The target is the YfcL protein from Alteromonadaceae, or possibly one domain of it: MCESVNSDVAKQKFDDFVDATQAYLDGVVVYGNDQELFIASYLTGHFSLVGSNALGLDDYSLAALNRYMLESLEKAYANNEVQGQDQVQVSALWQRLFVEADVLA

The starting binder is an antibody Fv with a heavy and a light chain: VH: QVQLVQSGAEVKKPGSSVKVSCKASGGIFPNSFIGWVRQAPGQGLEWMGVINLPFRTTDYPQRFQGRVTITADESTATAYMELRSLRSDDTAVYYCARISQNRKLGKLRVYWGQGTLVTVSS VL: DIQMTQSPSSLSASVGDRVTITCRASDMIGNSLNWYQHKPGEAPKLLIYSASTLHTGVPSRFSGSGSGTDFTLTINNLQPEDFATYYCQQDNGPLSSFGGGTKVEIK

A model of the two together, with the target as the first chain:
Amino acid sequence: MCESVNSDVAKQKFDDFVDATQAYLDGVVVYGNDQELFIASYLTGHFSLVGSNALGLDDYSLAALNRYMLESLEKAYANNEVQGQDQVQVSALWQRLFVEADVLA
Amino acid sequence: QVQLVQSGAEVKKPGSSVKVSCKASGGIFPNSFIGWVRQAPGQGLEWMGVINLPFRTTDYPQRFQGRVTITADESTATAYMELRSLRSDDTAVYYCARISQNRKLGKLRVYWGQGTLVTVSS
Amino acid sequence: DIQMTQSPSSLSASVGDRVTITCRASDMIGNSLNWYQHKPGEAPKLLIYSASTLHTGVPSRFSGSGSGTDFTLTINNLQPEDFATYYCQQDNGPLSSFGGGTKVEIK
């Protein structure tokens, strides 16, 4: 009973964060400059995959979402999918987006 | 729900500057764009610029380049618009707007502040 | 910067009329065109976004059309609350801009 109520609250927070983050990233496609578009689009690919996988596993922890995101980005960086300055910007953008999730939660 | 509350009306002299604040009631959403729009008496709406909070970048129309600065203070959930070298034709109501667009769902969401009257007179 | 040319600048109409307002962009903006209603003392109210998509809660007597550079707002069966100033706004990229506005006045 307590876990069911906590699960519903955690799912709502997870969904709220995913929706807000996706809305922002979609906005960059419209309002961003070319570099911002590139960084945000790259992050969107990882975020969509990781969010989908979290839903498939019924894992609604924001801490787990962040861990999966960092793992996904680290693997991509190891495969040289983006170059060093772009890696810094992608990681910085993710950290800015995730820090606000903690504040809003 | 995010509500935007702007600072109160101001009376300024020509040559001075004004800094209008825009505070989110639950906190400025740094995952957003904050735009600024004004309307002078008897005139149309005029876009003044935007800040992309997560990237920390700003963009301004040429007519305001060099005169306007848009900033944000994340610790107080407040955005600011400063307009310098004020002239009488800068008398206007100034609005902030939080802009969110979900391209996949085809939805645009815009949340407006209540407006701030700035009067520039001798 | 993209310039938005809106016409007419004003018009007079009666309740029940059909009103048409046009907006032209100086460069291609796809469907990145919004329509706002603005009344003195209030924040602008979004009516239509993405050229033709009606915003939540906006009556279906409002409609938008066009793409590229030429756009139209149509108000059918004009109501007393529709007397206001209407603006188009392009939001294609980081620099937005508004048209000059169309004041719809009671005849």

The site is mostly helical. The heavy chain's CDR-H1 and CDR-H2 loops cover target residues Y24, G27, V28, E36, I39, L93, R96 and L97, while CDR-H3 and the light chain's CDR-L3 approach D26, V30 and Y31. Antibody residues are labelled heavy or light and numbered sequentially along each chain, and residues with no chain label are the target's.

Every structure and every change in binding here is computed by a model, and none is measured. Each candidate is built on the running best and compared with it.

## Light position 93

Light G93, in CDR-L3, forms a backbone-to-backbone hydrogen bond with target V30. What happens when light G93T adds a side chain?

The predicted effect is strongly negative, and the starting design stays. The threonine only grazes V30, the hydrogen bond is gone, and heavy R56 leaves target R96. Glycine may allow a backbone shape that a branched residue cannot easily adopt.

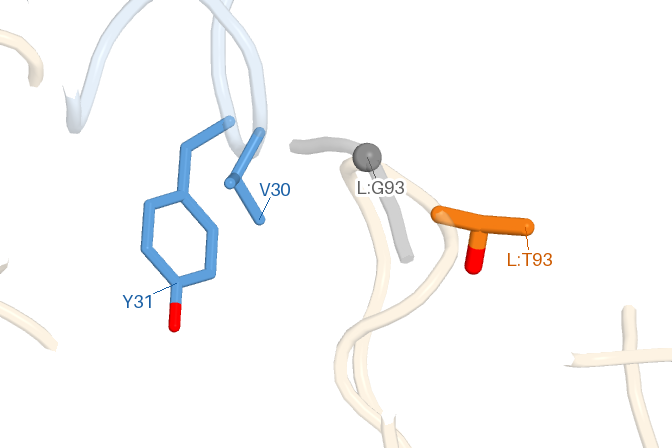
Light G93T beside target V30 and Y31, with the old side chain in gray, the new one in orange and target residues in blue. The close-ups each come from a single predicted structure, whose polar contacts are dashed; the text counts only contacts that most of the models share.

## Heavy positions 29 and 33

In CDR-H1, heavy F29 has no steady target contact, while heavy F33 lies against Y24, G27, V28 and Y31. How do heavy F29Y and F33Y fare, each adding a hydroxyl?

This candidate is far less likely to bind, by the model, and is dropped. It has no reliable pose from which to read contacts. A hydroxyl may fit badly in the snug, largely nonpolar patch around heavy F33, but either mutation could be responsible.

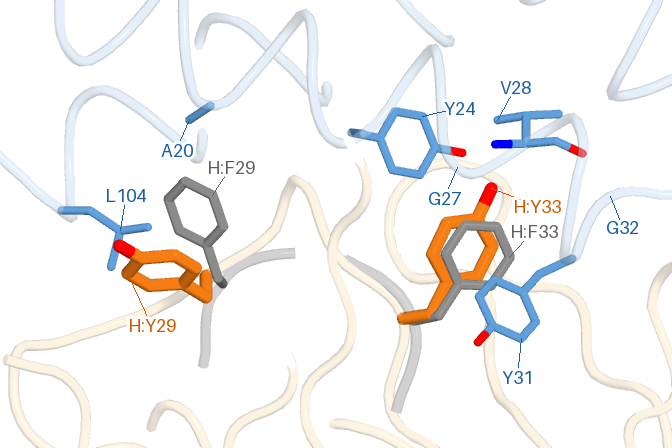
Heavy F33Y and F29Y, with target residues including Y24, G27, V28 and Y31.

## Heavy positions 55 and 109

Heavy F55, in CDR-H2, rests on target E36, I39 and L93, and heavy R109, in CDR-H3, makes no lasting contact. What follows from heavy F55P with R109T?

The result is a much poorer predicted binder, so neither mutation is kept. The model cannot place it with confidence. Proline removes a large hydrophobic ring and constrains the backbone, a plausible cause, though the second mutation may contribute.

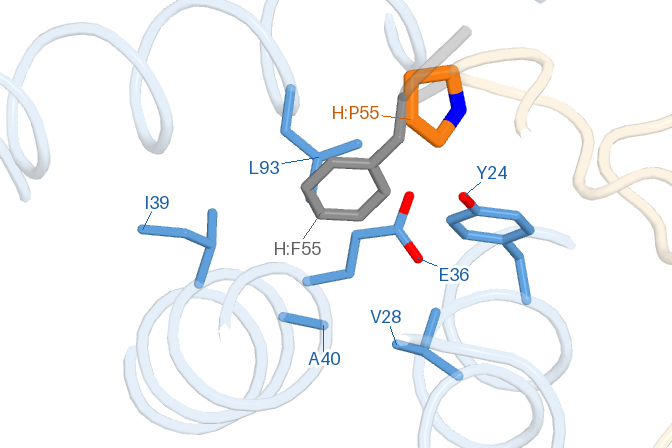
Heavy F55P near target Y24, V28, E36, I39 and L93.

## Heavy 54 and light 96

Heavy P54, in CDR-H2, sits against target Y24 and L97, whereas light S96, in CDR-L3, has no steady partner. Does combining heavy P54G and light S96N help or hurt?

The predicted effect is positive, and this becomes the running best. The backbone of heavy G54 hydrogen-bonds to Y24 and R96, perhaps because glycine lets the loop settle closer. Light N96 hydrogen-bonds to Y31, while light D91 stops doing so. Among other shifts, heavy V50 meets Y31, and heavy N31 gains a hydrogen bond to T21 as heavy N52 loses one to E36. The credit belongs to the pair.

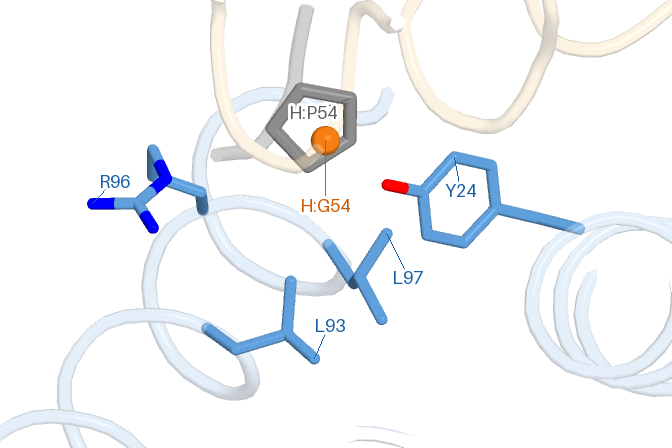
Heavy P54G with target Y24, L93, R96 and L97.

## Heavy position 31

Heavy N31, in CDR-H1, now touches target A20 and L97 and hydrogen-bonds to T21 and the L97 backbone. What does the longer, charged side chain of heavy N31K do?

Predicted binding is about unchanged, and the running best stands. Lysine preserves those interactions and adds packing against T21 and Y24. The extra contact brings no clear benefit, possibly because the new charge has no acidic partner in this pose.

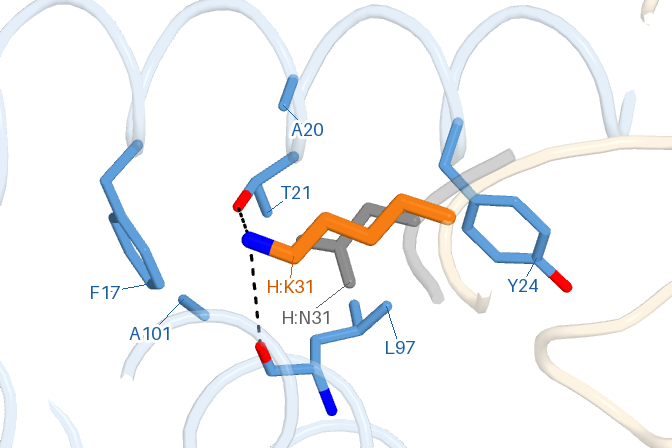
Heavy N31K among target A20, T21, Y24 and L97.

## Heavy position 59

Heavy D59, in CDR-H2, just brushes target Y31. How does the longer, neutral glutamine of heavy D59Q compare?

The model sees little difference, and the mutation is not retained. Glutamine reaches the Y31 backbone and forms a hydrogen bond. Such a bond may do little more than replace one with water.

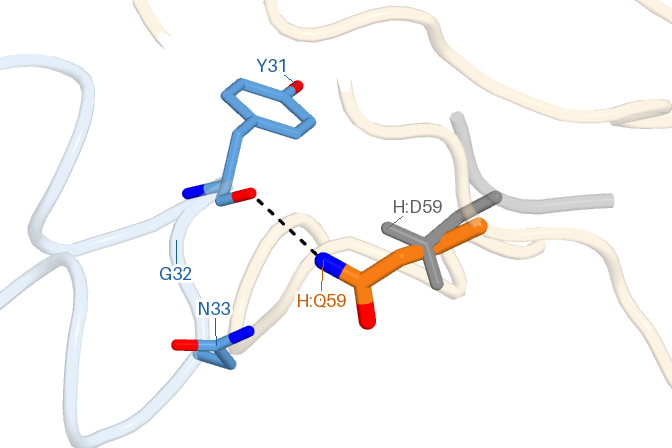
Heavy D59Q near target Y31, G32 and N33.

## Heavy positions 28 and 30

In CDR-H1, heavy I28 contacts target A20, A101 and V103, and heavy P30 contacts E100 and A101. What comes of heavy I28V together with P30I?

This is a better predicted binder, and both mutations go forward. Heavy V28 lies against A20, E100 and L104, and heavy I30 against R96, V99 and E100. The backbones of heavy F29 and I30 now hydrogen-bond to E100. Replacing proline frees a backbone NH and may let the loop fit more closely, although neither mutation is tested alone.

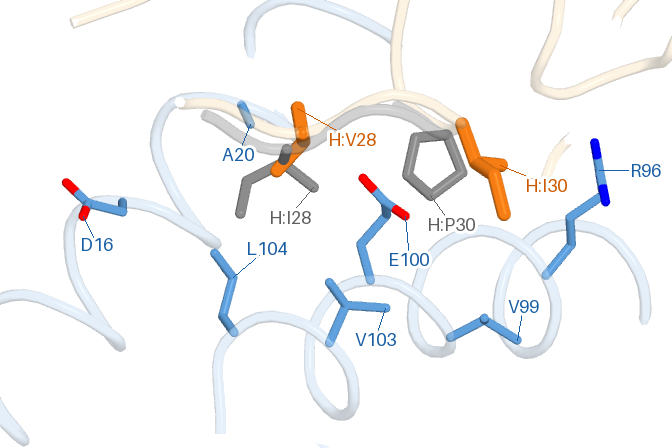
Heavy I28V and P30I, with target A20, R96, V99, E100 and L104.

## Heavy 56 and light 94

Heavy R56, in CDR-H2, leans on target R96 despite their shared positive charge, and light P94, in CDR-L3, rests on Y31. What is the effect of heavy R56W with light P94L?

By the model, binding becomes much less likely, and the pair is discarded. Tryptophan still contacts R96, but leucine leaves Y31 and only skims N33. Heavy F55 loses its backbone hydrogen bond to Y24, and heavy R103 its salt bridge with D26. Any relief of repulsion seems outweighed, perhaps by the loss of proline's fit against Y31, though the bulky tryptophan could also be at fault.

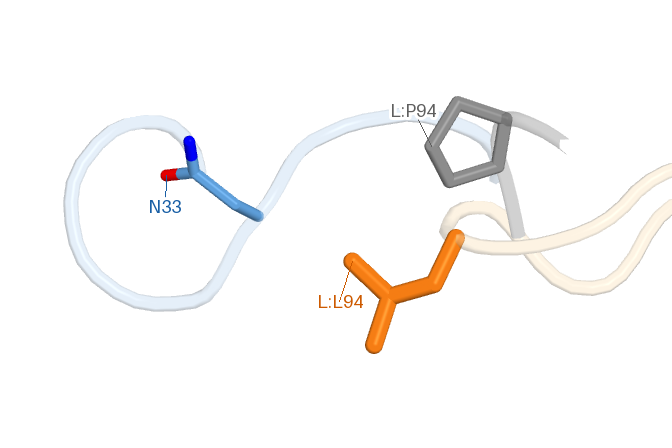
Light P94L near target N33, with the old binder laid onto the new pose.

## Heavy positions 55 and 99

Heavy F55 now spans target V28, E36, I39 and L93, with its backbone bonded to Y24. Heavy I99, in CDR-H3, touches Y31. Where do heavy F55V and I99P lead?

The predicted effect is strongly negative, leaving the running best in place. Proline still meets Y31, but valine touches only E36, and hydrogen bonds to T21, D26 and E100 disappear elsewhere. Valine is probably too short to reach the hydrophobic patch. That agrees with the F55P candidate, although both carry a second mutation.

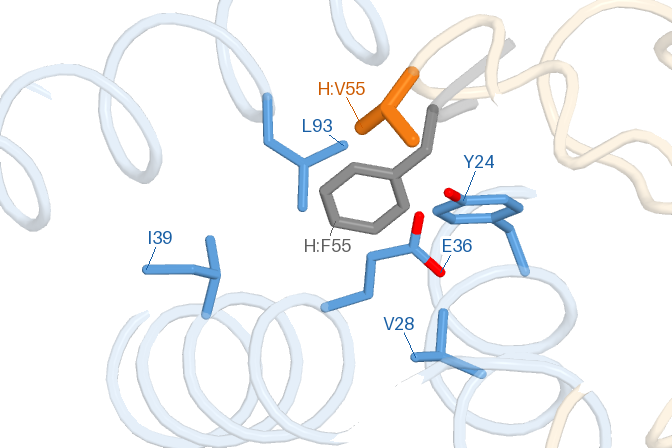
Heavy F55V with target Y24, V28, E36, I39 and L93.

## Heavy position 104

Heavy K104, in CDR-H3, hydrogen-bonds to target D26 through its backbone. Does heavy K104R, which conserves the charge, alter the picture?

The predicted effect is neutral, and lysine stays. Arginine makes only glancing contact with Q22, D26 and S48, and heavy R103 loses its salt bridge with D26. These interactions appear to count for little here.

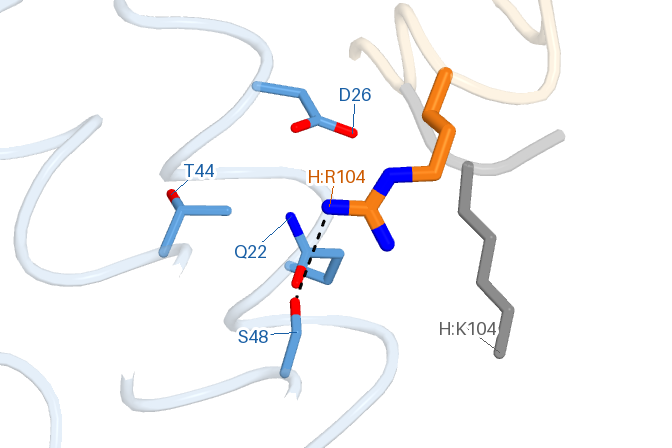
Heavy K104R near target Q22, D26, T44 and S48.

## Heavy positions 53 and 104

Heavy L53, in CDR-H2, bonds through its backbone to target R96, as heavy K104 does to D26. What if heavy L53V is paired with the charge reversal K104D?

The candidate is about as likely to bind, by the model, and is not adopted. Valine keeps the backbone bond, which needs no particular side chain. Aspartate sits near the like-charged D26 with no evident net penalty, suggesting again that heavy position 104 is tolerant.

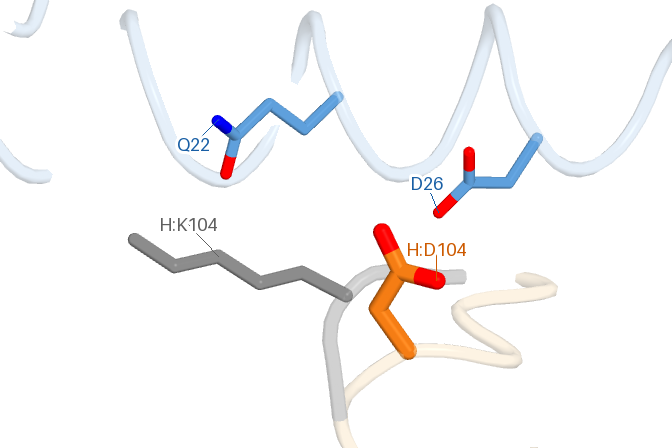
Heavy K104D beside target Q22 and D26.

## Arginine at heavy 32

Heavy S32, in CDR-H1, makes only faint contact with target Y24. What does the long side chain of heavy S32R bring?

It gives a poorer predicted binder, so serine remains. Arginine lies against A20 and hydrogen-bonds to its backbone, while the salt bridge between heavy R103 and D26 breaks. That bridge also vanishes harmlessly with heavy K104R, so the cost may instead come from fitting a large, charged residue here.

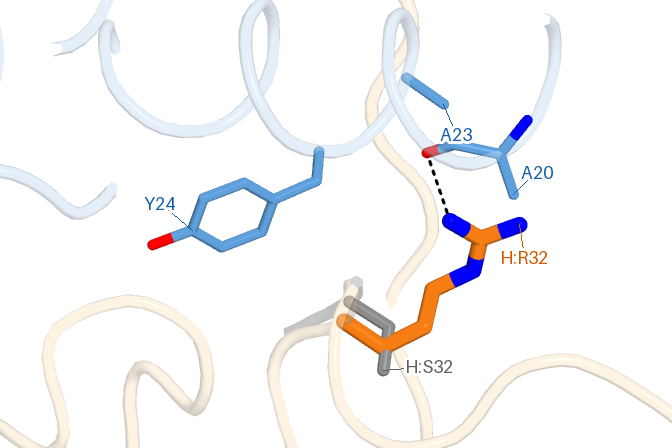
Heavy S32R near target A20, A23 and Y24.

## Lysine at heavy 32

Lysine is also positive, but slimmer at its tip. How does heavy S32K do in place of the serine that brushes target Y24?

The predicted effect is strongly negative, and it too is set aside. Lysine hardly reaches Y24. Heavy I30 loses V99 and heavy N31 loses E100, while CDR-H3 picks up G27 and V29. Both substitutions suggest that a long, positive side chain here unsettles the neighbouring loops.

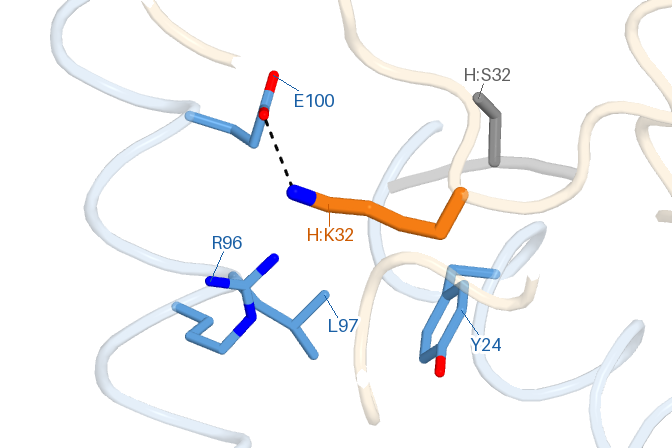
Heavy S32K with target Y24, R96, L97 and E100.

## Heavy positions 33 and 50

Heavy F33 still covers target Y24, G27, V28 and Y31, and heavy V50, in CDR-H2, also touches Y31. What results from heavy F33Q with V50M?

This candidate is a far poorer predicted binder and goes no further. No dependable pose emerges. As with F33Y, a polar group replaces part of a nonpolar contact surface, which points toward a need for phenylalanine, though methionine could also crowd Y31.

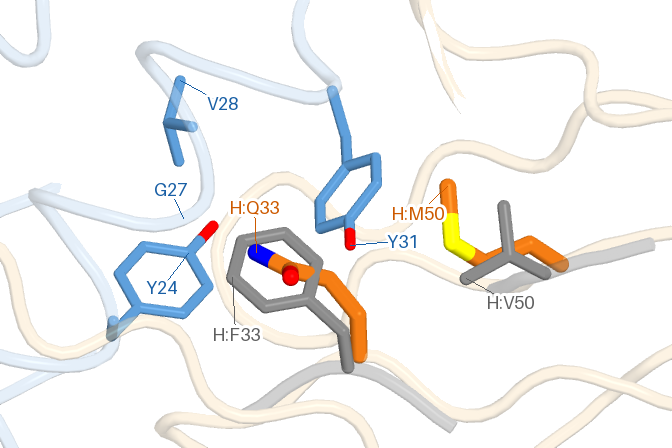
Heavy F33Q and V50M, with target Y24, G27, V28 and Y31.

## Heavy positions 30 and 54

Heavy I30 contacts target R96, V99 and E100, bonding to E100 through its backbone, and the heavy G54 backbone bonds to R96. How are heavy I30D and G54T received?

The model makes binding far less likely, and the running best holds. The pose is too uncertain to interpret. Aspartate could repel E100, and threonine could obstruct the close approach that glycine allows, but their effects cannot be separated.

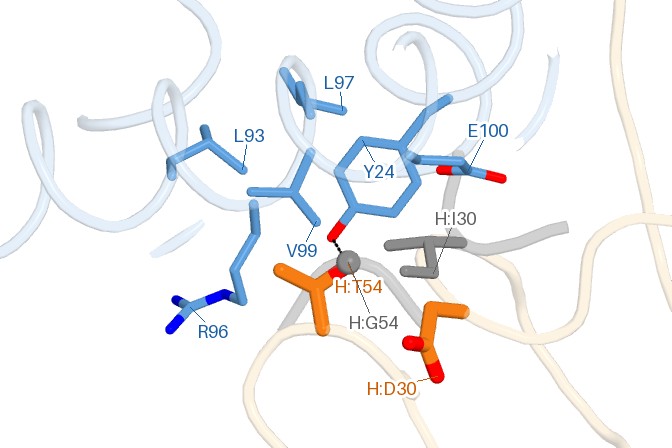
Heavy G54T and I30D, with target Y24, R96, L97, V99 and E100.

## Heavy position 52

Heavy N52, in CDR-H2, both touches and hydrogen-bonds to target Y24. What changes with the nonpolar side chain of heavy N52V?

The predicted effect is negative, so asparagine is kept. Valine contacts Y31 instead, and CDR-H1 rearranges, losing contacts with A20 and V99 while heavy N31 gains hydrogen bonds to R96 and E100. The heavy L53 backbone bonds to Y24, but apparently does not make up for the missing amide.

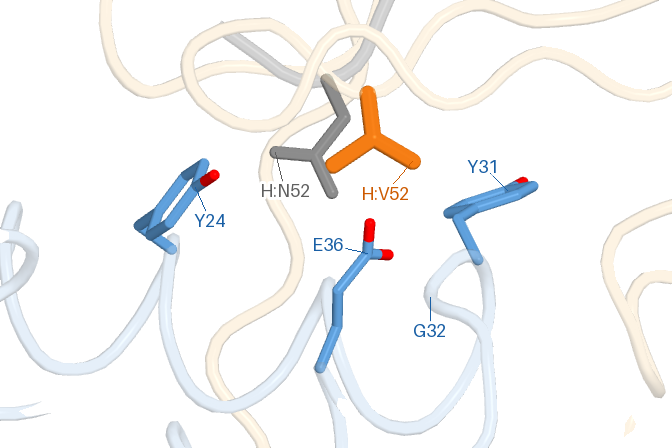
Heavy N52V among target Y24, Y31, G32 and E36.

## Light position 96

Light N96 hydrogen-bonds to target Y31. What happens with light N96L, similar in size but nonpolar?

Binding is less likely, by the model, and the mutation is rejected. Leucine finds no steady contact, and heavy V50 also parts from Y31. This single change suggests that the asparagine's hydrogen bond helps hold Y31 between the chains.

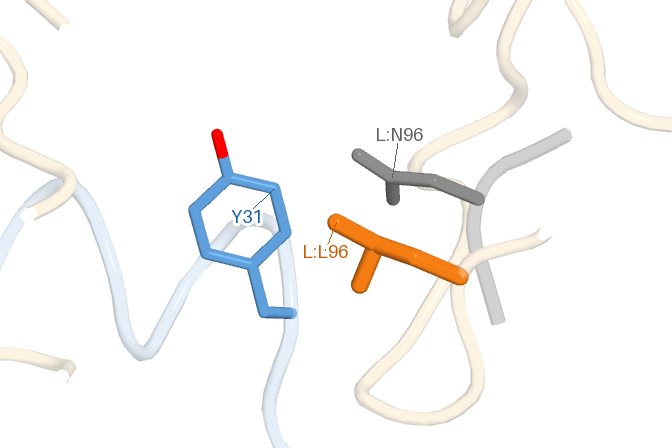
Light N96L beside target Y31.

## Heavy position 31 revisited

With heavy V28 and I30 in place, heavy N31 hydrogen-bonds to target T21 and touches Y24, L97 and E100. What does heavy N31K do in this setting?

Here the predicted effect is positive, and the candidate becomes the running best. Lysine lies along A20, T21, Y24 and L97, hydrogen-bonds to T21 and the L97 backbone, and forms a salt bridge with D102. Heavy V28 gives up its earlier contacts. The salt bridge, absent when this mutation was neutral, may explain the gain, so a mutation's value can depend on its neighbours.

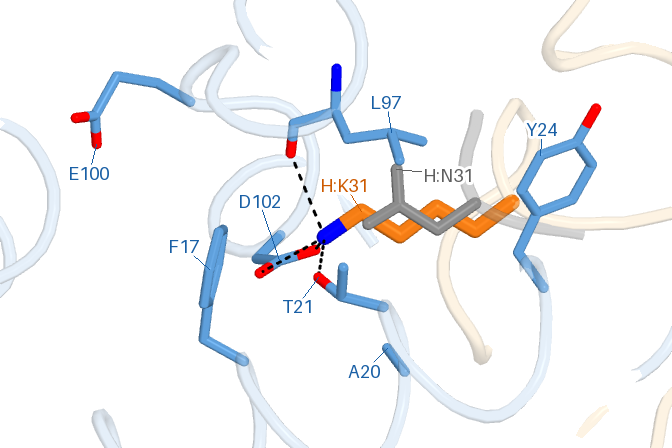
Heavy N31K with target A20, T21, Y24, L97, E100 and D102.

## What the target favors

That candidate is the best overall and a far better predicted binder than the start, with a confidently modelled interface. It carries heavy I28V, P30I, N31K and P54G, and light S96N.

Its sequence is: VH: QVQLVQSGAEVKKPGSSVKVSCKASGGVFIKSFIGWVRQAPGQGLEWMGVINLGFRTTDYPQRFQGRVTITADESTATAYMELRSLRSDDTAVYYCARISQNRKLGKLRVYWGQGTLVTVSS VL: DIQMTQSPSSLSASVGDRVTITCRASDMIGNSLNWYQHKPGEAPKLLIYSASTLHTGVPSRFSGSGSGTDFTLTINNLQPEDFATYYCQQDNGPLNSFGGGTKVEIK

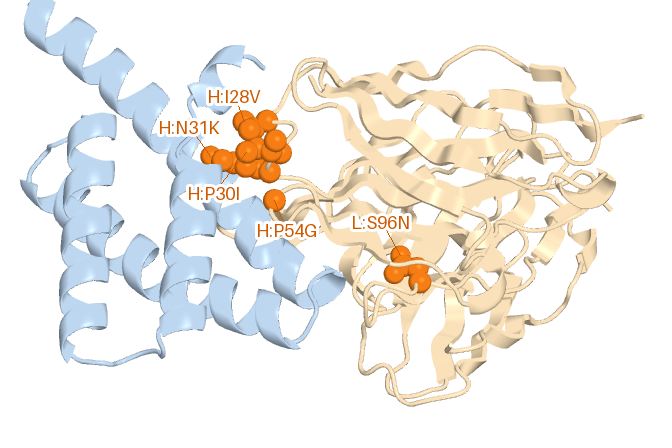
The final complex, with the target in pale blue, the binder in pale orange and the side chains that differ from the start as orange spheres.

The predictions favor large, nonpolar rings at the centre: heavy F33 against target Y24, G27, V28 and Y31, and heavy F55 against V28, I39 and L93. The evidence for both comes from paired mutations. The target's tyrosines also appear to want polar partners, with asparagine at heavy 52 for Y24 and at light 96 for Y31, where light P94 adds packing.

Near target R96, the model favors glycine at heavy 54 and isoleucine at heavy 30, each introduced as part of a pair. With heavy V28 and I30 present, it prefers lysine at heavy 31, within reach of T21, L97 and D102. Heavy 53, 59 and 104 tolerate the changes tried but offer no predicted gain.

The predictions argue against threonine in place of light G93, long positive side chains at heavy 32, nonpolar replacements for the tyrosine-bonding asparagines, and smaller or more polar substitutes for the central phenylalanines.